User: What chemical problem does this site on an XRE family transcriptional regulator pose for a nanobody?

Reply: It mixes hydrophobic side chains with charged ones across helices and loops, so a binder must cover greasy surface without burying polar groups unpartnered. All structures and binding effects here are computed, not measured.

Target: MPKDDRDVQLRRLRDVLERARRERRTMTYLQAADAIDVCPPQRIHQLARLVEILLKEDIDAGRKPLAALVVSRARAGLPAPGFFERARRLGIFDGDNPRRFHERLLESLFDASGARE

Starting nanobody: QVQLQESGGGLVQAGGSLRLSCAASGRTDSIDRMAWFRQTPGKEREFVAAIRLSDGRTLYADSVKGRLTISRGNAKNTVSLQMNVLKPDDTAVYYCAAILLRNGVYYFYWGQGTQVTVSS

This is the structural model for those sequences.
Amino acid sequence: MPKDDRDVQLRRLRDVLERARRERRTMTYLQAADAIDVCPPQRIHQLARLVEILLKEDIDAGRKPLAALVVSRARAGLPAPGFFERARRLGIFDGDNPRRFHERLLESLFDASGARE
Amino acid sequence: QVQLQESGGGLVQAGGSLRLSCAASGRTDSIDRMAWFRQTPGKEREFVAAIRLSDGRTLYADSVKGRLTISRGNAKNTVSLQMNVLKPDDTAVYYCAAILLRNGVYYFYWGQGTQVTVSS
């Protein structure tokens, strides 16, 4: 995938996930890939890579990580393993209790009282 | 604001050891964990190790597991990184970080870095 196309896809993904956050909902990897028109091959894999980049962008910028909104039905509502591996490499996830870690991120994203900070 | 001061870097031969230290000062009451990252020219900064200050729970990058040990120091908001059996690939600038968790947001404060050079 060309670098310029990736930057466009990241912007689209951010916009789609900001909407999902306001609507207080999550999206599956397939739903997100469809929403930003990810082209074959391996659309879910491509989307998962974008989610990991978005996670890094938000953490680096001191924002709440929108990437947590993308989840897998096959994993009972958890993000794909690559999300947690990236969070480990960012220093924010210690490997313990991925469900609680993810739930905390979602709670923060959906907090209406001042969560946008 | 959190300020971080690293120390302990230097030149060491392969197979040798170094101990890095980092002390946090300023508004330290909300520091969740302290961590070490490292960076070589032309590459992105790489996570090395972290420790949660409340209970001492540690996390290590796979590449350093078993050779590097992060621990809380005797002084409050101080951590150290014991580096054993050093390899030339461990050559990098090592940065201390304080990671604050507030309202679901992670804030990073960084030191200026300390050079570690491992000669073959």

Numbering is sequential along each chain, not an antibody scheme. Initially, the binder's CDR3 lies against target I59, G91 and I92, while its CDR2 arginines pair with target D94. Each variant is compared with the template, the best design so far.

User: Which way does F to L at position 108 move binding?

Reply: Sharply downward, in the prediction. In CDR3, F108 packs against target I59 and I92; leucine keeps only I59. New contacts elsewhere apparently cannot make up for the ring.

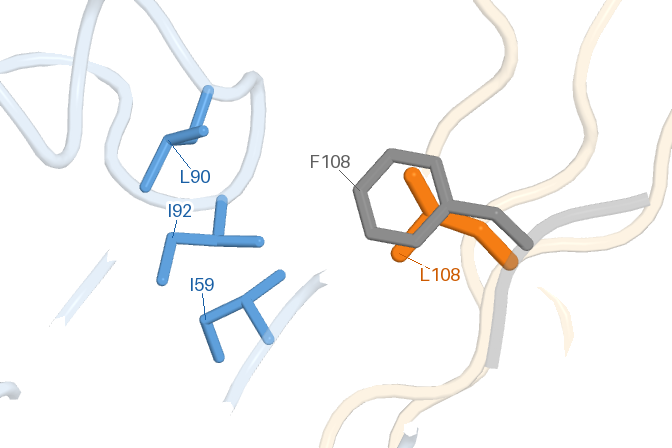
F to L at position 108 near target I59, L90 and I92, with the old side chain gray, the new orange and target residues blue. In every panel, a dashed line is a polar contact in that particular model; a bond that most other predictions lack is treated as absent in the text.

User: Gain, loss or neutral: G to Y at position 104, Y to L at 106 and F to I at 108?

Reply: A large predicted loss. Both CDR3 rings touching target I92 are gone, which may matter, but no reliable complex emerges to inspect.

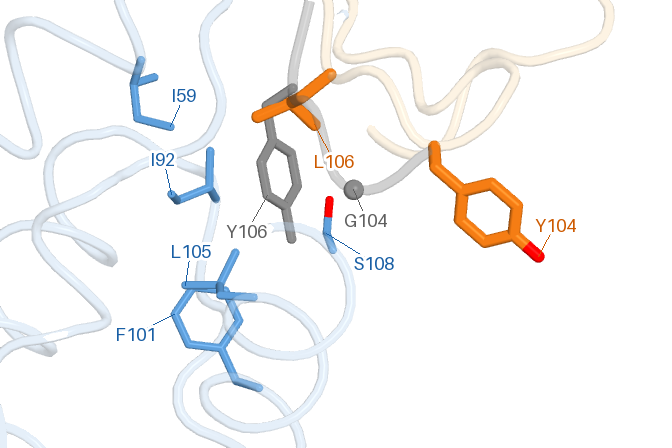
Y to L at 106 and G to Y at 104, overlaid on the earlier pose, near target I59, I92 and F101.

User: What is the effect of F to Y at position 108?

Reply: Positive, as modelled. The ring still meets target I59 and, though its I92 contact lapses, the hydroxyl hydrogen-bonds to the backbone of target L90. That bond plausibly explains the gain. This becomes the template.

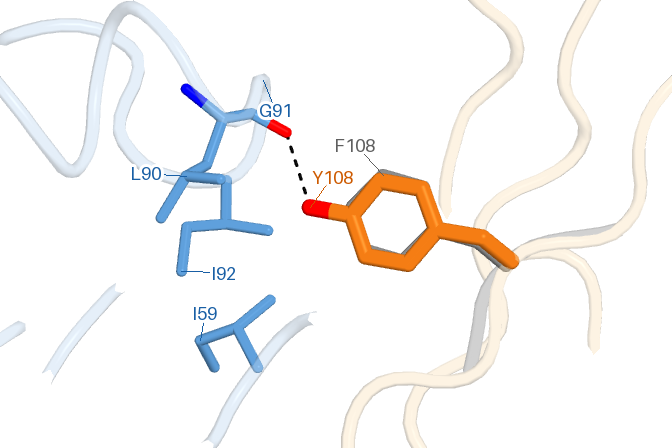
F to Y at 108 beside target I59, L90, G91 and I92.

User: Is binding stronger with A to L at position 50, R to G at 57 and N to R at 103?

Reply: No, it is predicted weaker. Binder L50 reaches target G91 and D94, and the backbone of binder R103 bonds to target S108. But glycine gives up the CDR2 arginine's salt bridge to target D94 and packing on D96, possibly the greater cost.

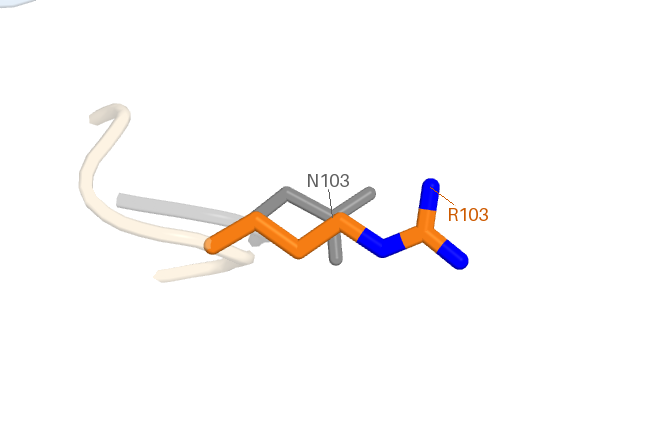
N to R at 103, with no target residue close enough to draw.

User: Do L to K at position 59, Y to L at 106 and Y to H at 108 make a better binder?

Reply: No, a far poorer one is expected, with no dependable pose. The swaps alter binder residues resting on target R88, I59 and I92, and remove the hydroxyl that bonds to target L90. Any could contribute.

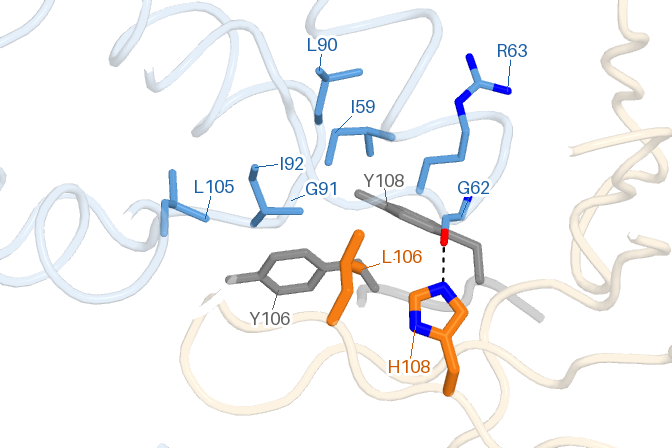
Y to L at 106 and Y to H at 108 near target I59, L90 and I92.

User: Any benefit from I to N at position 99?

Reply: None; it is a major predicted liability. Binder I99 packs on target G91, and with asparagine the model cannot settle on a complex. A polar amide probably suits this close packing badly.

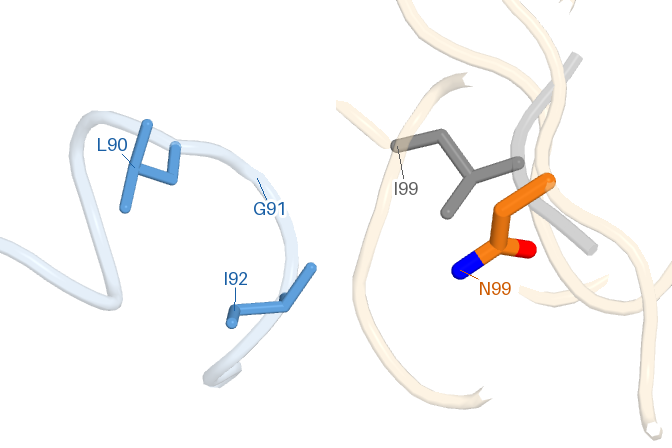
I to N at 99, overlaid on the earlier pose, beside target L90, G91 and I92.

User: Where does binding go with N to E at position 103, G to Y at 104 and Y to V at 106?

Reply: Far downward, computationally, and the pose is uncertain. Binder N103 and G104 only graze the target, while Y106 covers target I59 and I92. Valine may be too short, though it is not tested alone.

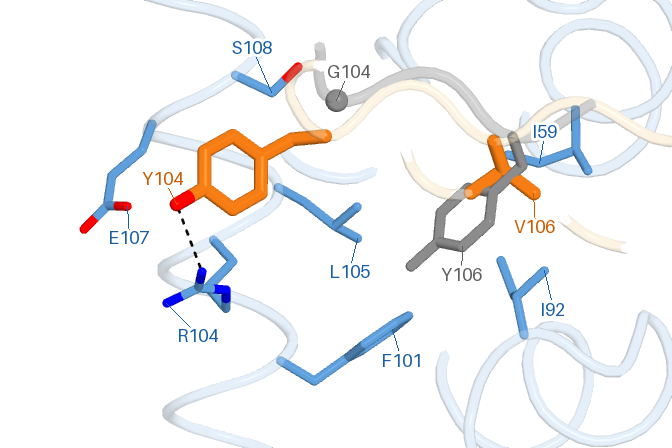
Y to V at 106 and G to Y at 104 near target I59, I92 and F101.

User: How would you label R to Y at position 33, Y to W at 106 and Y to W at 108?

Reply: A heavy predicted loss, without a trustworthy pose. In CDR1, R33 skims the target's G91 to D94 loop. Tryptophans might crowd the space around target I59, and lack tyrosine's hydroxyl.

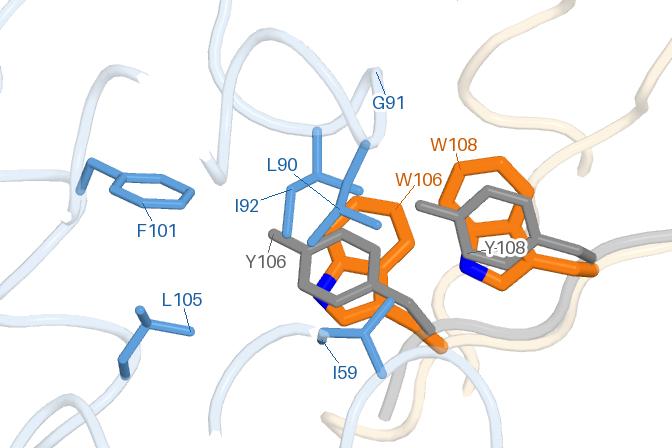
Y to W at 106 and 108, overlaid on the earlier pose, near target I59, L90 and I92.

User: What is the effect of A to I at position 50, R to L at 57 and N to I at 103?

Reply: Strongly negative in the model, which finds no convincing placement. Leucine cannot keep the salt bridge to target D94, and isoleucine adds bulk near target G91, but the cause is unresolved.

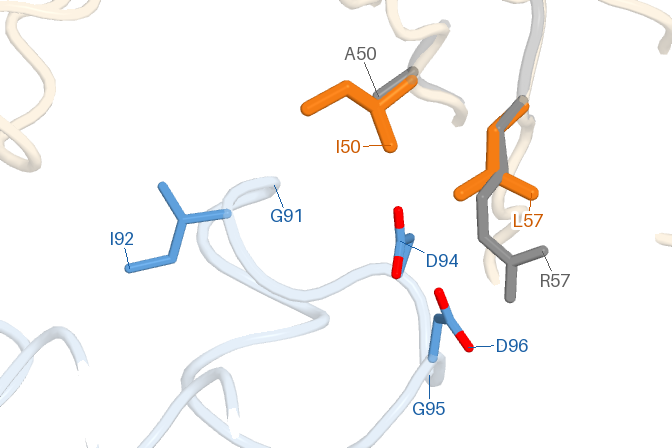
R to L at 57 and A to I at 50, overlaid on the earlier pose, near target G91, D94 and D96.

User: Does Y to E at position 108 give a stronger binder?

Reply: No, a weaker one is predicted. Glutamate holds neither target I59 nor the L90 backbone, whose carbonyl needs a hydrogen-bond donor. The binder shifts, gaining a salt bridge from its E44 to target K56 but losing the one from its R52 to target D94.

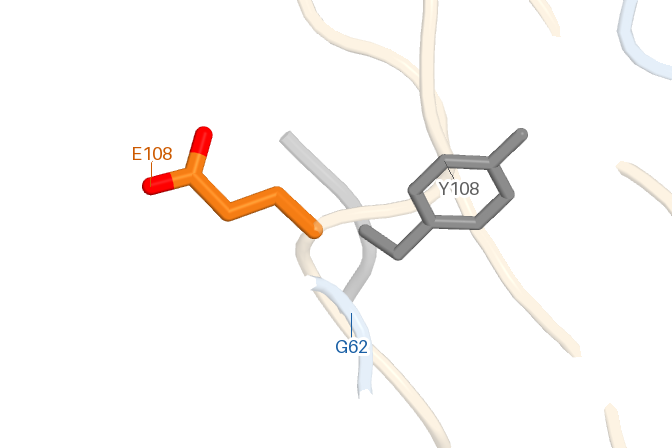
Y to E at 108 near target G62, with the old binder overlaid on the new pose.

User: Is the variant with D to Y at position 32, N to P at 103 and V to I at 105 better than the template?

Reply: No, it is modelled as much poorer. Binder position 32 stays off the target, I105 meets target G62 and K64 as valine does, and binder R57 loses target D96. These modest changes do not explain the drop.

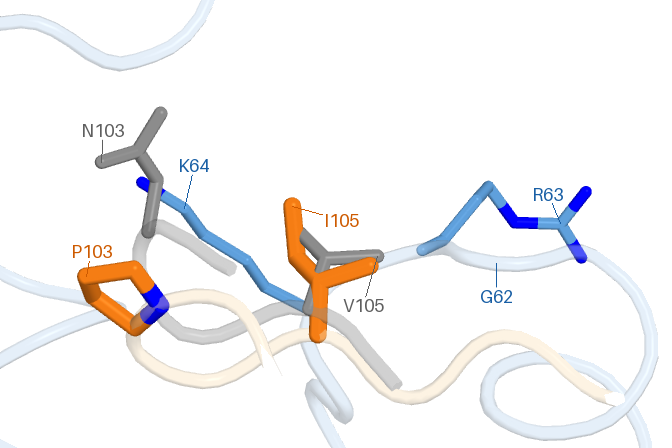
V to I at 105 and N to P at 103, with target G62, R63 and K64.

User: Is anything gained from N to P at position 103, Y to F at 106 and Y to H at 108?

Reply: No, the predicted penalty is large. Binder H108 keeps target I59 but loses the L90 bond. In a shifted pose, binder F106 adds target K64 and P65, while binder V105 leaves G62 and K64. The missing bond may contribute.

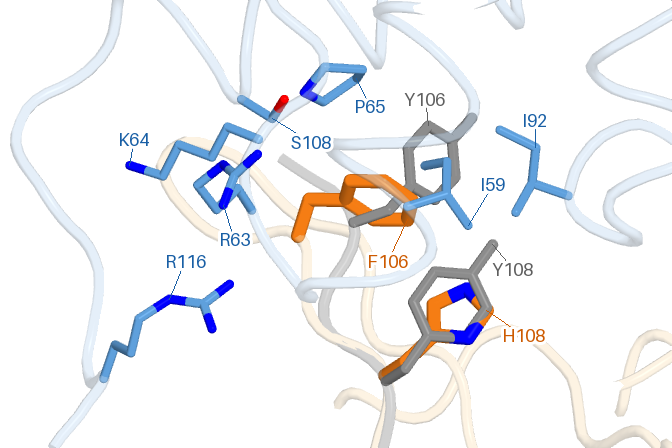
Y to F at 106 and Y to H at 108 near target I59, K64 and I92, with the old binder overlaid on the new pose.

User: In what direction do R to W at position 33, V to Q at 105 and Y to M at 106 take binding?

Reply: Steeply downward, by prediction, leaving no credible pose. Binder V105 and Y106 pack on target G62, K64, I59 and I92; flexible replacements may fit less snugly.

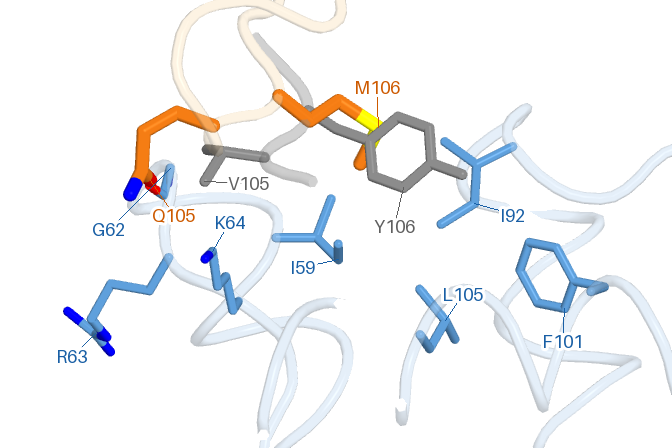
Y to M at 106 and V to Q at 105, overlaid on the earlier pose, near target I59, K64 and I92.

User: Gain, loss or neutral for R to K at position 33, N to Y at 103 and G to R at 104?

Reply: A large computed loss. The pose shifts, binder K33 only brushes the target, and Y103 finds no lasting partner. The binder's new arginine reaches target E107 and S108, so a fresh salt bridge does not guarantee improvement.

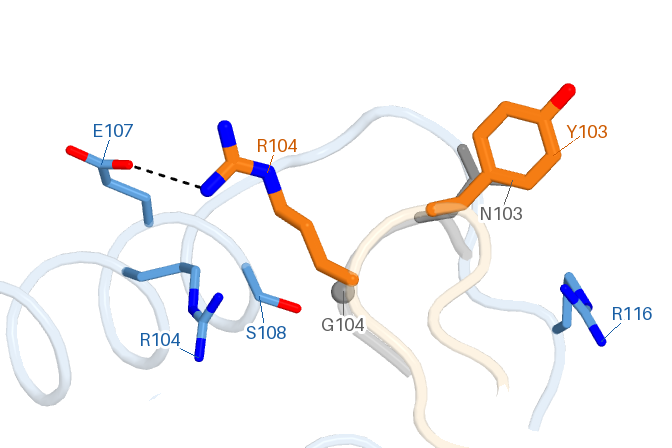
G to R at 104 and N to Y at 103 near target R104, E107 and S108.

User: How about R to L at position 33, R to N at 57 and G to S at 104?

Reply: Negative, and heavily so in the prediction, with the placement unresolved. Removing two positive charges near target D94 may be responsible.

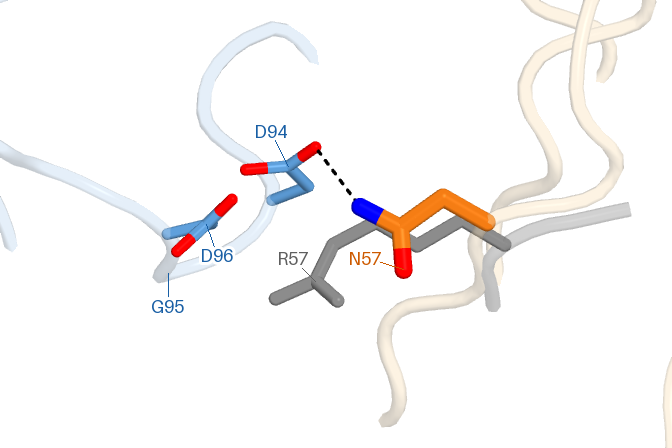
R to N at 57 beside target D94, G95 and D96.

User: Do A to D at position 50, I to T at 99 and G to L at 104 strengthen binding?

Reply: No, expected binding is far weaker, and no pose is reliable. Binder positions 50 and 99 both face target G91, so polarity there may hurt, echoing the asparagine at 99.

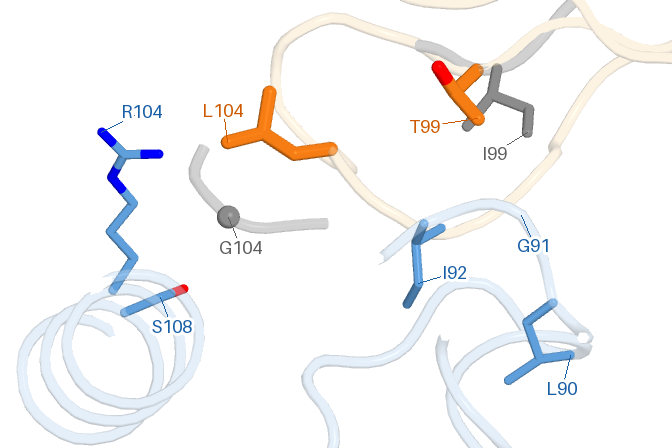
G to L at 104 and I to T at 99, overlaid on the earlier pose, near target G91, I92 and S108.

User: Do R to N at position 52, L to G at 101 and N to S at 103 beat the template?

Reply: No, the predicted binding is poorer. Binder N52 loses the salt bridge to target D94, while S103 gains a backbone bond to target S108. Binder position 101 has no stable contact either way, though glycine could loosen CDR3.

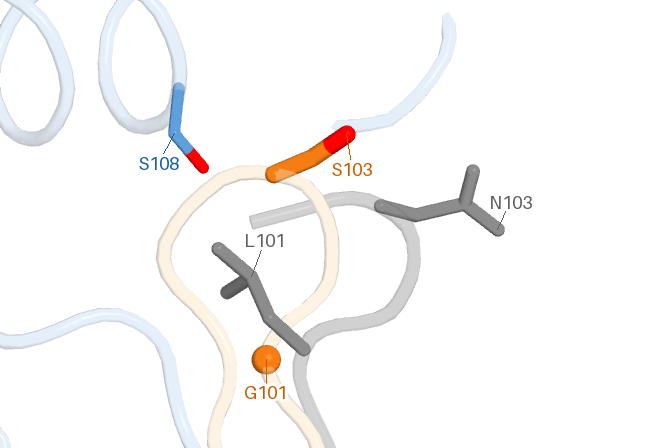
N to S at 103 and L to G at 101, with target S108.

User: Any benefit from R to Y at position 57, L to Y at 59 and Y to F at 106?

Reply: Yes, a predicted benefit, making this the template. Binder Y57 touches target D94 without the salt bridge. Binder Y59 leaves target R88, lies along G91, F93 and D94, and hydrogen-bonds to the G91 backbone. Binder F106 retains target I59 and I92, and binder R33 now bonds to the I92 backbone. Y59 looks the likeliest contributor, but no variant isolates it.

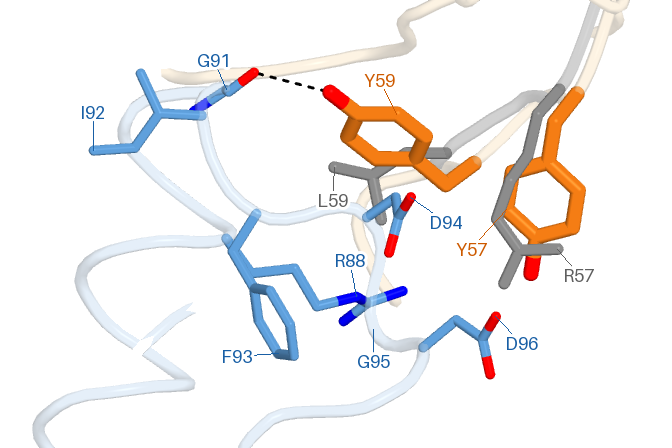
L to Y at 59 and R to Y at 57 near target G91, F93 and D94.

User: Which way does binding move with R to I at position 52, Y to R at 57 and G to M at 104?

Reply: Upward, in the model, so these swaps are kept. The salt bridge to target D94 passes from binder position 52 to 57. Where glycine barely reaches the target, methionine packs against target F101, R104, L105 and S108. Its flexible, nonpolar chain plausibly suits that helix face, although the swaps share the credit.

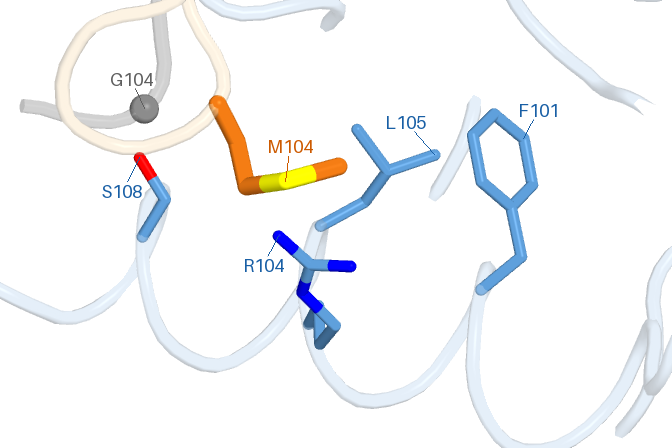
G to M at 104 beside target F101, R104, L105 and S108.

User: Which design comes out best, and what does this target want?

Reply: That last variant, predicted to bind far better than the start, with a confidently modelled interface. It carries I52, Y59, M104, F106 and Y108.

Final nanobody: QVQLQESGGGLVQAGGSLRLSCAASGRTDSIDRMAWFRQTPGKEREFVAAIILSDGRTYYADSVKGRLTISRGNAKNTVSLQMNVLKPDDTAVYYCAAILLRNMVFYYYWGQGTQVTVSS

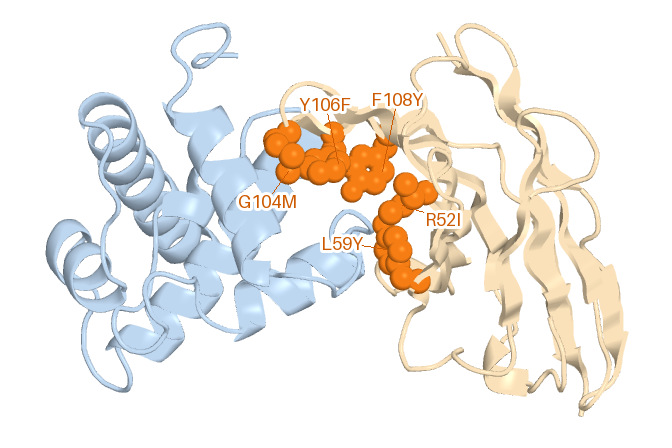
The whole final complex, target pale blue and binder pale orange, with side chains differing from the start as orange spheres.

The predictions favor rings over the target's hydrophobic patch and donors for its exposed backbone. Single swaps support tyrosine at binder position 108, meeting target I59 and L90, and isoleucine at binder 99, against target G91. Combined swaps suggest tyrosine at binder 59, phenylalanine or tyrosine at 106, methionine at 104, and a CDR2 arginine paired with target D94. Framework residues complete the interface: binder F37 and F47 pack on target R89 to G91, while binder E44 and D62 pair with target R86 and R88.

The predictions argue against leucine or glutamate at binder 108 and polar residues at 99. More tentatively, they disfavor nonaromatic residues or tryptophan at 106, and bulk alone at 104, where tyrosine, arginine and leucine appear only in losing combinations.